# Substitutions in a minibinder against a GNAT-family protein

The target is a predicted N-acyltransferase of the GNAT family from Nitrosovibrio sp. Nv17, or possibly one domain of it.

Target sequence: MDDSRIVSAIPAYTLRAASWQRDEAALRSVRESVFVQEQHVPPELEWDGLDAHCLHLLAVDAAGRALGTARLLLADGILGRMAVLKPVRGCGIGSALLARMVEEAKKRQMQEVVLNAQLRAQAFYTRFGFRGSGETFSDAGICHIRMSLKLT

Starting binder sequence: QDITVYPFNLTREEYEALLRELGYEPIPDDDSPIVRYRPAGADGDAEAVAYGVPRDDDPDRYMVLIDNDFLR

A model of the two together, with the target as the first chain:
Amino acid sequence: MDDSRIVSAIPAYTLRAASWQRDEAALRSVRESVFVQEQHVPPELEWDGLDAHCLHLLAVDAAGRALGTARLLLADGILGRMAVLKPVRGCGIGSALLARMVEEAKKRQMQEVVLNAQLRAQAFYTRFGFRGSGETFSDAGICHIRMSLKLT
Amino acid sequence: QDITVYPFNLTREEYEALLRELGYEPIPDDDSPIVRYRPAGADGDAEAVAYGVPRDDDPDRYMVLIDNDFLR
Repeated sequence: MDDSRIVSAIPAYTLRAASWQRDEAALRSVRESVFVQEQHVPPELEWDGLDAHCLHLLAVDAAGRALGTARLLLADGILGRMAVLKPVRGCGIGSALLARMVEEAKKRQMQEVVLNAQLRAQAFYTRFGFRGSGETFSDAGICHIRMSLKLT
Repeated sequence: QDITVYPFNLTREEYEALLRELGYEPIPDDDSPIVRYRPAGADGDAEAVAYGVPRDDDPDRYMVLIDNDFLR
């Protein structure tokens, strides 16, 4: 295999399905760091009581340390809480989490995935086929736009 | 169910060649930037087991995801 095709900036890592019941500590650690501490989201808005009803993903390194997460609220197809720890941003972890979550939604025969994107993230989701709609709005003091990806 | 992410920095042509060399074939899909792959010669209903995914730092570069049950 050509060495130029396998060179990467960080080691291989694992995406795995996670549940609130088993993985709460790891999920809380990533989201506390990114949303509560870095983005100053009020904890009562971050911890909204819905996590037990979501499919969660964790990106983990070889030592089992959590690098990033996302959740999908299964009743409504709402993707949220997309977070990657600051030291490992820009290395594709967000893309990997999104790709896996879209695949999970397809396996469940969902018609679409929806999310409320921070405006600064709109270009990222647009590259993956999400399209914005409606007016911008404020959530936790941060401007957002609703975006959706049709799966059928 | 676990997937290994190989955070390569491949062009489209390079990741397509790599996955073909590893014994995968693309599953037809409309307009998705994420290309799903099945084992070559699999049933038409076979689930995706590998993926070519654009990187978030460069949309013209790609990484490869492979289901851990199919790593070799």

No experimental measurements stand behind the structures or binding outcomes described here; all are computed predictions.

## 1. V5M+A48L

The predicted change in binding for V5M+A48L is a large decrease. In the starting design, the binder's V5 lies in strand 1, pairs its backbone with the target's Y13 and rests against the target's Y13, L15 and A96. The binder's loop residue A48 only grazes the target's E103. The variant cannot be placed reliably on the target. Methionine may be too long for the space valine fills, but the two effects cannot be separated. The starting design is retained.

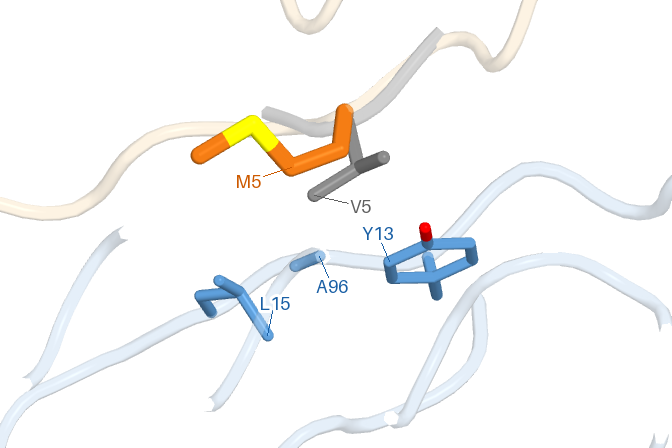
V5M beside the target's Y13, L15 and A96, with the old side chain gray, the new one orange and target residues blue. The close-ups each come from a single predicted structure, whose polar contacts are dashed; some don't hold up in repeat predictions, and the text doesn't count them.

## 2. Y24F

Computationally, the binder carrying Y24F binds better than the starting design. The substitution removes a hydroxyl from an aromatic ring in strand 2. Neither residue has a lasting contact with the target, so the interface does not explain the gain, which may arise within the binder's own fold. This variant becomes the best design so far.

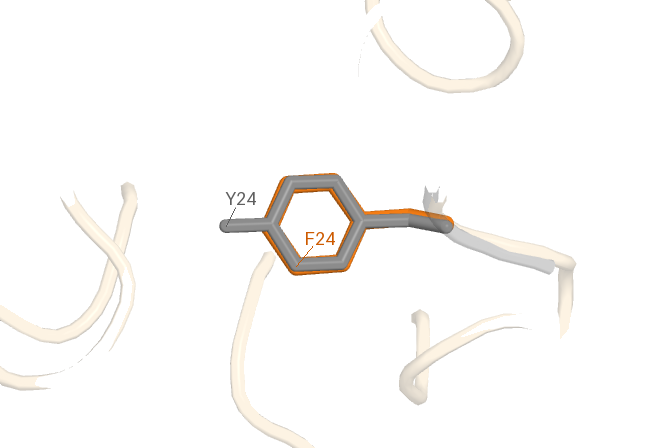
Y24F, with no target residue near enough to be drawn.

## 3. D2N+F8L+I34D

With D2N+F8L+I34D in place, the binder is predicted to bind much more loosely than the best design so far. N2 still touches the target's T14, and L8 the target's I6. The clearer change is in the binder's loop at position 34, where isoleucine lies against the target's A99 and F128 but aspartate only brushes F128. The binder's D29 also loses its salt bridge to the target's K106. A charge on this nonpolar patch is a plausible cause, though it is not tested alone. The variant is discarded.

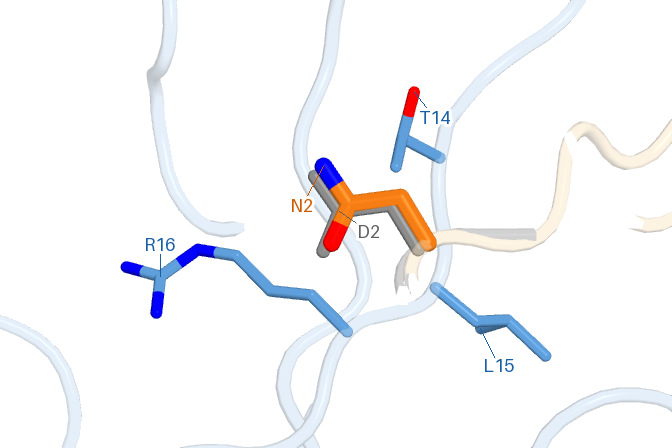
D2N with the target's T14, L15 and R16.

## 4. Q1D+P7N+D29F

The Q1D+P7N+D29F variant's predicted affinity falls sharply. All three positions are in loops. D1 keeps the backbone hydrogen bond to the target's R100, but F29 cannot replace aspartate's salt bridge to the target's K106. The binder's P7 sits against the target's S8 and I10 through Y13, whereas N7 instead hydrogen-bonds to the backbone of the target's C91. The binder's D56 also loses hydrogen bonds to the target's G92 and S95, and P59 leaves the target's R127, suggesting a wider shift. None of the substitutions is kept.

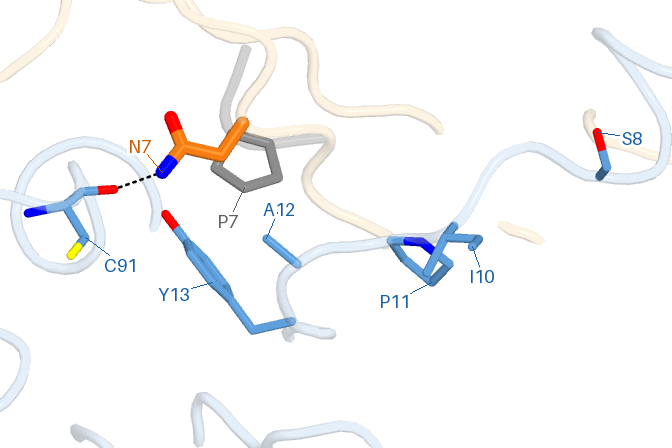
P7N with the target's S8, I10, P11, A12, Y13 and C91.

## 5. N9K+Y15Q

For N9K+Y15Q, the computed change in binding is an increase. Loop position 9 only skims the target's R5, whether as asparagine or lysine, and position 15, in helix 1, has no persistent target contact before or after. The contacts leave the improvement unexplained. Both substitutions join Y24F in the best design so far.

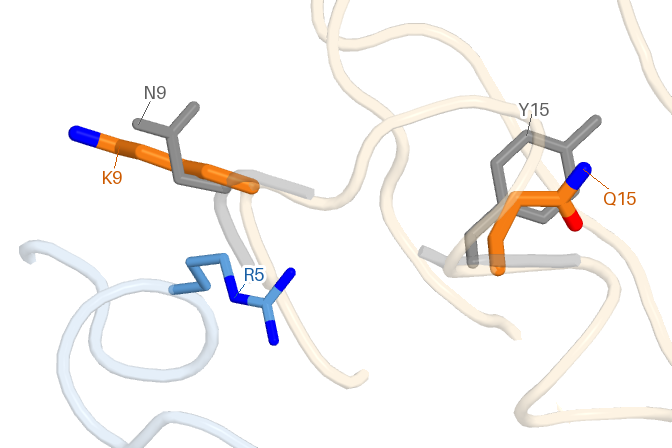
N9K and Y15Q with the target's R5.

## 6. V53T+D56I

In the models, the binder carrying V53T+D56I binds far less well than the best design so far. In strand 4, T53 keeps valine's contacts with the target's S95, A99 and F128, but brings a hydroxyl to a largely nonpolar surface. In the following loop, I56 retains the backbone hydrogen bond to the target's S95 and contact with F124, but cannot reproduce aspartate's hydrogen bond to the target's G92 backbone.

A new bond from the binder's R55 to the target's G90 backbone appears, while the binder's P7 leaves the target's A12. Either change of polarity could account for the loss, and both are rejected.

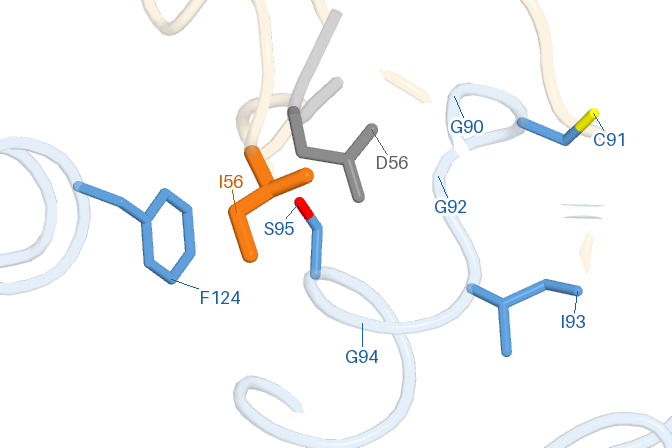
D56I with the target's G90 through S95 and F124.

## 7. I3Q+L10E+R36D

Once I3Q+L10E+R36D is introduced, the binder is expected to hold the target more loosely. In strand 1, Q3 preserves backbone pairing with the target's L15 and adds hydrogen bonds to the target's R100 and E103. Loop residue E10 meets the target's R5 more closely than leucine does. In strand 3, however, D36 gives up arginine's salt bridge to the target's E103, and the binder's D67 now lies near that same acidic residue. The poorer charge match may outweigh the added hydrogen bonds, which include one from the binder's Y51 to the target's E103. The variant is set aside.

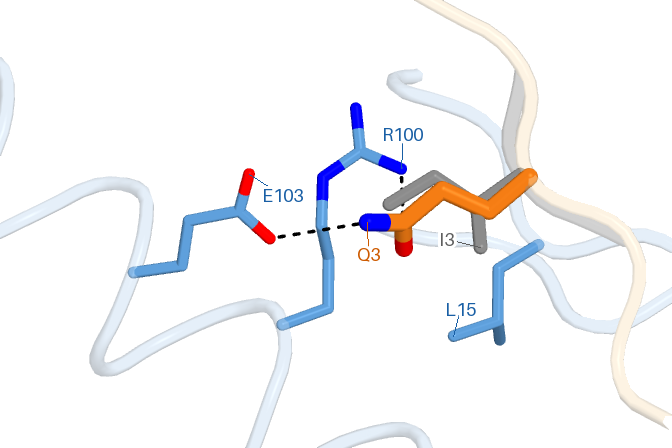
I3Q with the target's L15, R100 and E103.

## 8. I3V+F8L+M63E

The I3V+F8L+M63E variant's modelled affinity rises. V3 keeps isoleucine's backbone pairing with the target's L15 and its contact with R100, while L8 no longer reaches the target's I6. In strand 5, methionine lies against the target's G92, S95 and A96; glutamate stays against G92 and hydrogen-bonds to the A96 backbone. These target residues lie at the start of a helix, where backbone amides often favor an acidic partner.

The binder's D2 also gains contact with the target's R16, and P54 loses contact with the target's F128. No single substitution can be credited, and all three enter the best design so far.

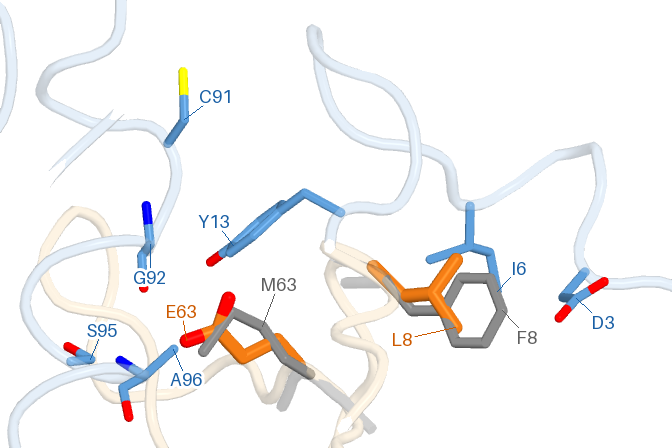
M63E and F8L with target residues including I6, G92, S95 and A96.

## 9. L10F+E21Y+R36V

The prediction for L10F+E21Y+R36V is a steep decrease in binding, and no dependable complex emerges. In the best design so far, neither L10 nor the helix 1 residue E21 holds a target contact, whereas R36 pairs with the target's E103. Valine cannot make that salt bridge. However, the variant containing R36D loses it with a smaller penalty, so the new aromatic residues or a disturbed fold may contribute. Nothing is carried forward.

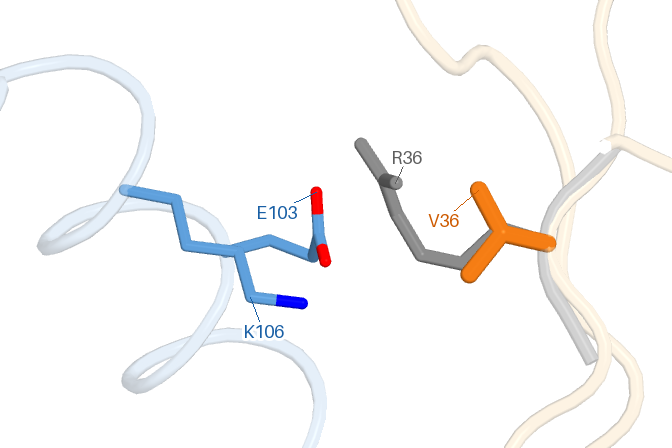
R36V with the target's E103 and K106.

## 10. E63D

Computationally, the binder carrying E63D binds comparably to the best design so far. The shorter acid loses the hydrogen bond to the target's A96 backbone and only grazes the target's C91 and G92. The binder's R55 gains hydrogen bonds to the backbone of the target's G90 and C91, while a salt bridge from the binder's E47 to the target's K107 disappears. The bond to A96 therefore seems dispensable, or at least replaceable. E63 is retained.

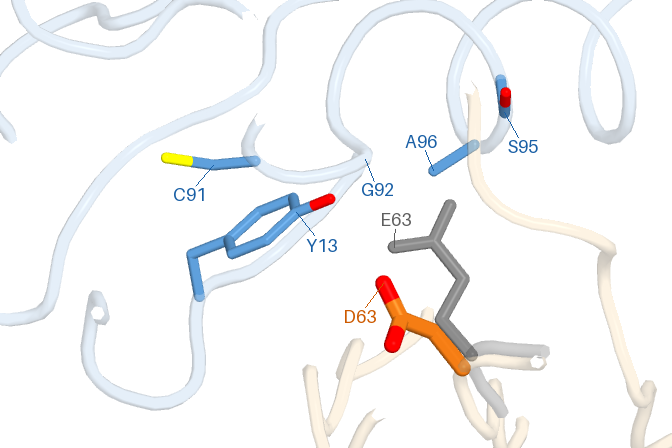
E63D with the target's Y13, C91, G92, S95 and A96.

## 11. K9E+E63Y

With K9E+E63Y, the binder is predicted to bind much more weakly, and its position on the target becomes uncertain. K9E reverses a charge at a position with no stable target contact. E63Y places a bulky ring where glutamate meets the target's G92 and A96. Crowding against the target's backbone is plausible, although the charge reversal cannot be excluded. Both substitutions are dropped.

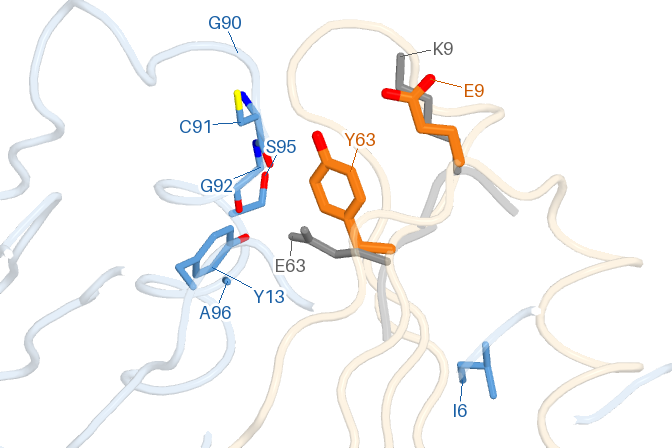
E63Y and K9E with target residues including I6, Y13, G92 and A96.

## 12. L65M

The L65M variant's predicted affinity is essentially maintained. In strand 5, leucine makes only glancing contact with the target's L15 and A96, while the more flexible methionine settles against A96 and R100. The binder's V3 gains contact with the target's L15, and K9 now touches and pairs its backbone with the target's R5. These additions bring no clear benefit, so L65 stays.

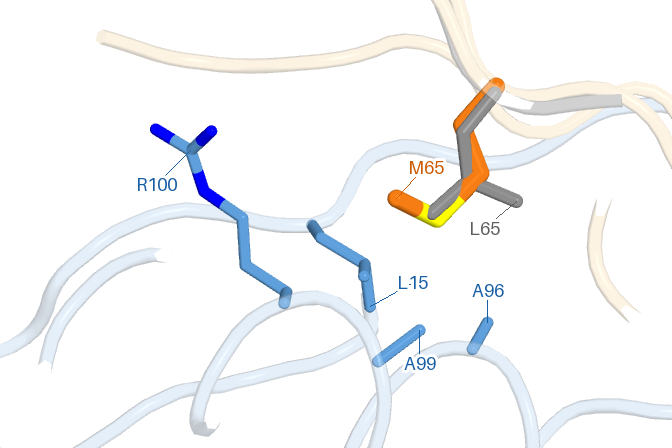
L65M with the target's L15, A96, A99 and R100.

## 13. Y6H+E14P

The modelled effect of Y6H+E14P is a large decrease in binding. In strand 1, tyrosine rests on the target's A12, which the smaller histidine hardly reaches. Position 14 makes no regular target contact with either residue, but proline lacks the backbone amide hydrogen used in helical bonding and may distort the binder's helix 1. The salt bridge from the binder's E47 to the target's K107 is also lost. The causes cannot be separated, and the variant is rejected.

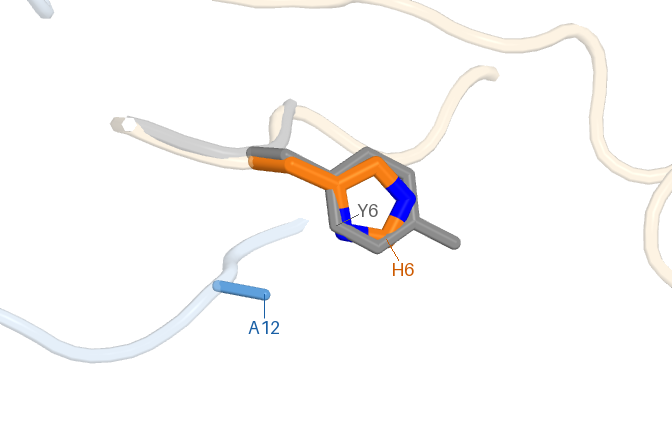
Y6H with the target's A12.

## 14. E63K+L65Q

By computation, the binder carrying E63K+L65Q compares very unfavorably with the best design so far, and no trustworthy bound arrangement is found. Lysine brings a positive charge to the start of the target's helix near G92 and A96, where it is likely to be less welcome than glutamate. Glutamine makes position 65 polar beside the target's L15 and A96. Either could be responsible, and neither is kept.

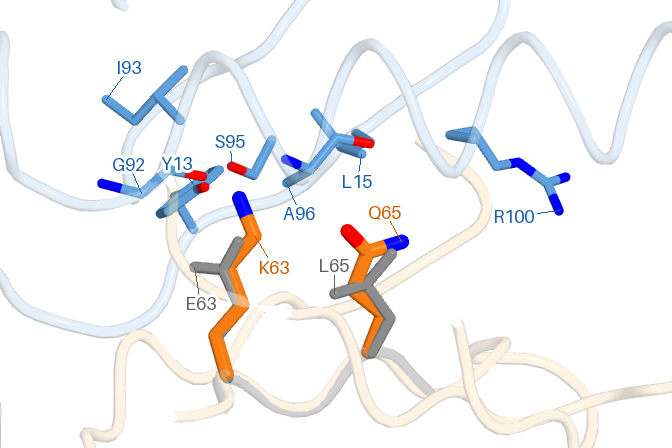
E63K and L65Q, laid onto the earlier design's pose, with target residues including L15, G92, A96 and R100.

## 15. P7K+L10F+E14Q

Once P7K+L10F+E14Q is introduced, the binder is expected to bind far more loosely, with no well-defined placement. Of the replaced residues, only P7 has consistent contacts, with the target's I10, P11 and A12. Lysine removes the rigid ring that probably shapes this binder loop, in keeping with the result for the variant containing P7N. However, L10F also appears in an earlier variant with a large predicted loss, so it remains a suspect. The best design so far is unchanged.

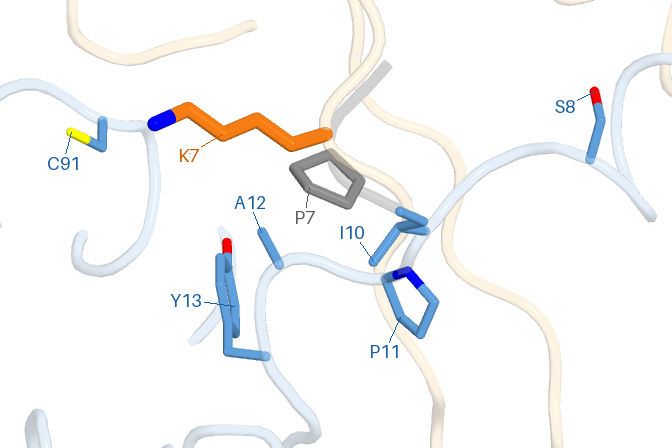
P7K with the target's S8, I10, P11, A12, Y13 and C91.

## 16. R36K

The R36K variant's computed affinity stays about level. Like arginine, lysine forms a salt bridge with the target's E103 while sitting near the positively charged K106, suggesting that either basic side chain serves here. The binder's P7 loses contact with the target's A12, and E47 its salt bridge to the target's K107, without evident cost. R36 remains in place.

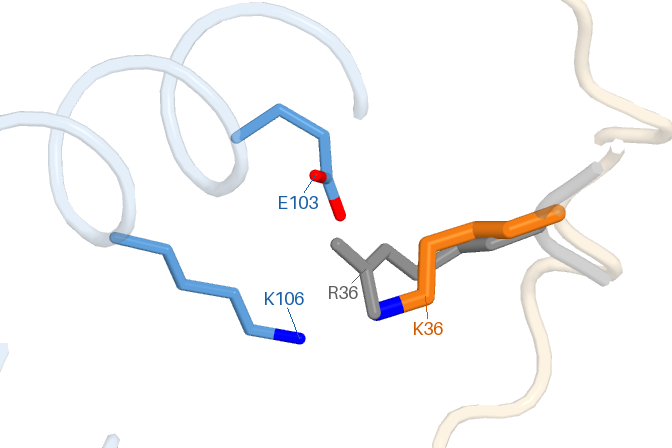
R36K with the target's E103 and K106.

## 17. V5T

For V5T, the predicted change in binding is a large decrease, and the complex can no longer be modelled with confidence. Threonine has nearly the shape of valine but exchanges a methyl for a hydroxyl. Valine sits among the target's Y13, L15 and A96, so the likely penalty is the burial of a polar group without a partner. Together with the variant containing V5M, this suggests a site that needs a compact, nonpolar residue. V5 is retained.

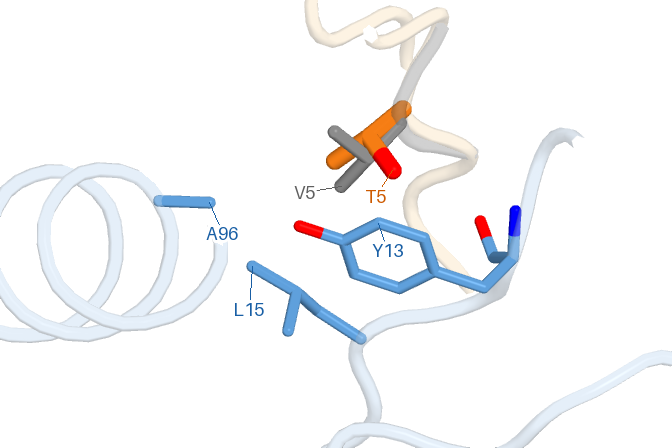
V5T, laid onto the earlier design's pose, with the target's Y13, L15 and A96.

## 18. D2V+E47Q

In the models, the binder carrying D2V+E47Q binds less well than the best design so far. Both substitutions remove a negative charge from a loop. V2 still touches the target's T14 but no longer R16, and Q47 loses the salt bridge to the target's K107. New contacts from the binder's V3 to the target's L15, and from Y51 to the target's E103, do not make up the difference. Because the E63D and R36K variants lose the same salt bridge without penalty, its loss alone is an unlikely explanation. The variant is discarded.

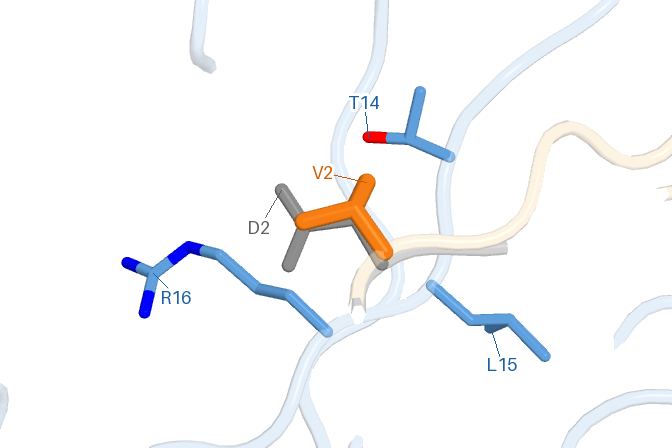
D2V with the target's T14, L15 and R16.

## 19. D2Y+P7L+K9F

With D2Y+P7L+K9F in place, the binder is predicted to bind much more weakly and finds no convincing position on the target. Tyrosine replaces the acid beside the target's T14 and R16, leucine replaces the proline against the target's I10, P11 and A12, and phenylalanine replaces a lysine with no firm target contact. Every variant lacking P7 shows a large predicted loss, although each also carries other substitutions. This one is not kept.

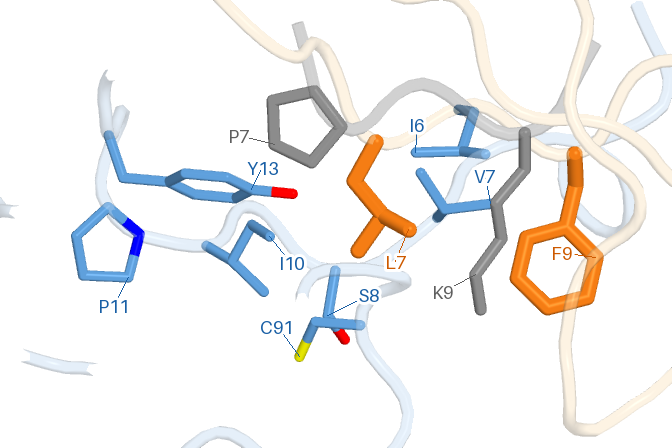
P7L and K9F with target residues including I6, S8, I10, P11 and Y13.

## The best design and what the target favors

The best design overall is variant 8, which carries I3V+F8L+N9K+Y15Q+Y24F+M63E relative to the start. It is predicted to bind far better than the starting design, and its interface is modelled with confidence.

Final binder sequence: QDVTVYPLKLTREEQEALLRELGFEPIPDDDSPIVRYRPAGADGDAEAVAYGVPRDDDPDRYEVLIDNDFLR

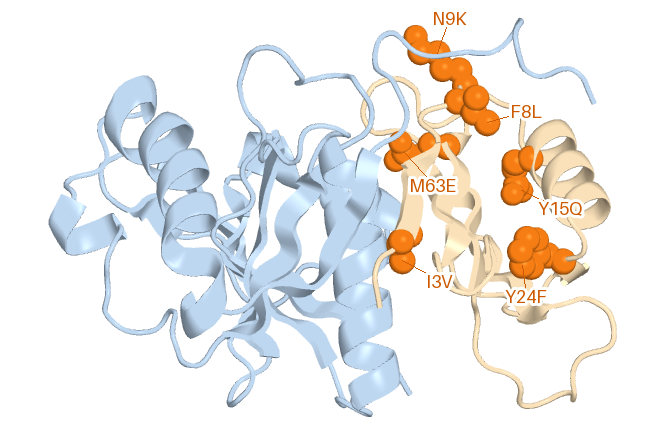
The whole final complex, with the target pale blue, the binder pale orange and side chains that differ from the start shown as orange spheres.

The predictions favor a binder strand that pairs, through positions 3 and 5, with the target's L15 and Y13. Valine at position 5 is the best-supported requirement, since even threonine is poorly tolerated. The favored design follows it with tyrosine at 6 and proline at 7, against the target's I10 to A12, and presents nonpolar P33, I34 and V53 to the patch formed by the target's A99 and F128.

At the start of the target's helix, around G92 to A96, the models favor aspartate at binder position 56 and either acid at 63. Position 36 suits arginine or lysine opposite the target's E103, and position 65 accepts leucine or methionine. Acids at binder positions 2 and 47 may help near the target's R16 and K107. Some predicted gains come from positions with little or no target contact, including phenylalanine at 24.

The predictions argue against a polar residue at binder position 5. More tentatively, because these changes appear only in combination, they disfavor a longer side chain there, replacing P7, adding polarity at 34 or 53, removing the acid at 56 or the positive charge at 36, placing an aromatic or basic residue at 63, and introducing proline into helix 1.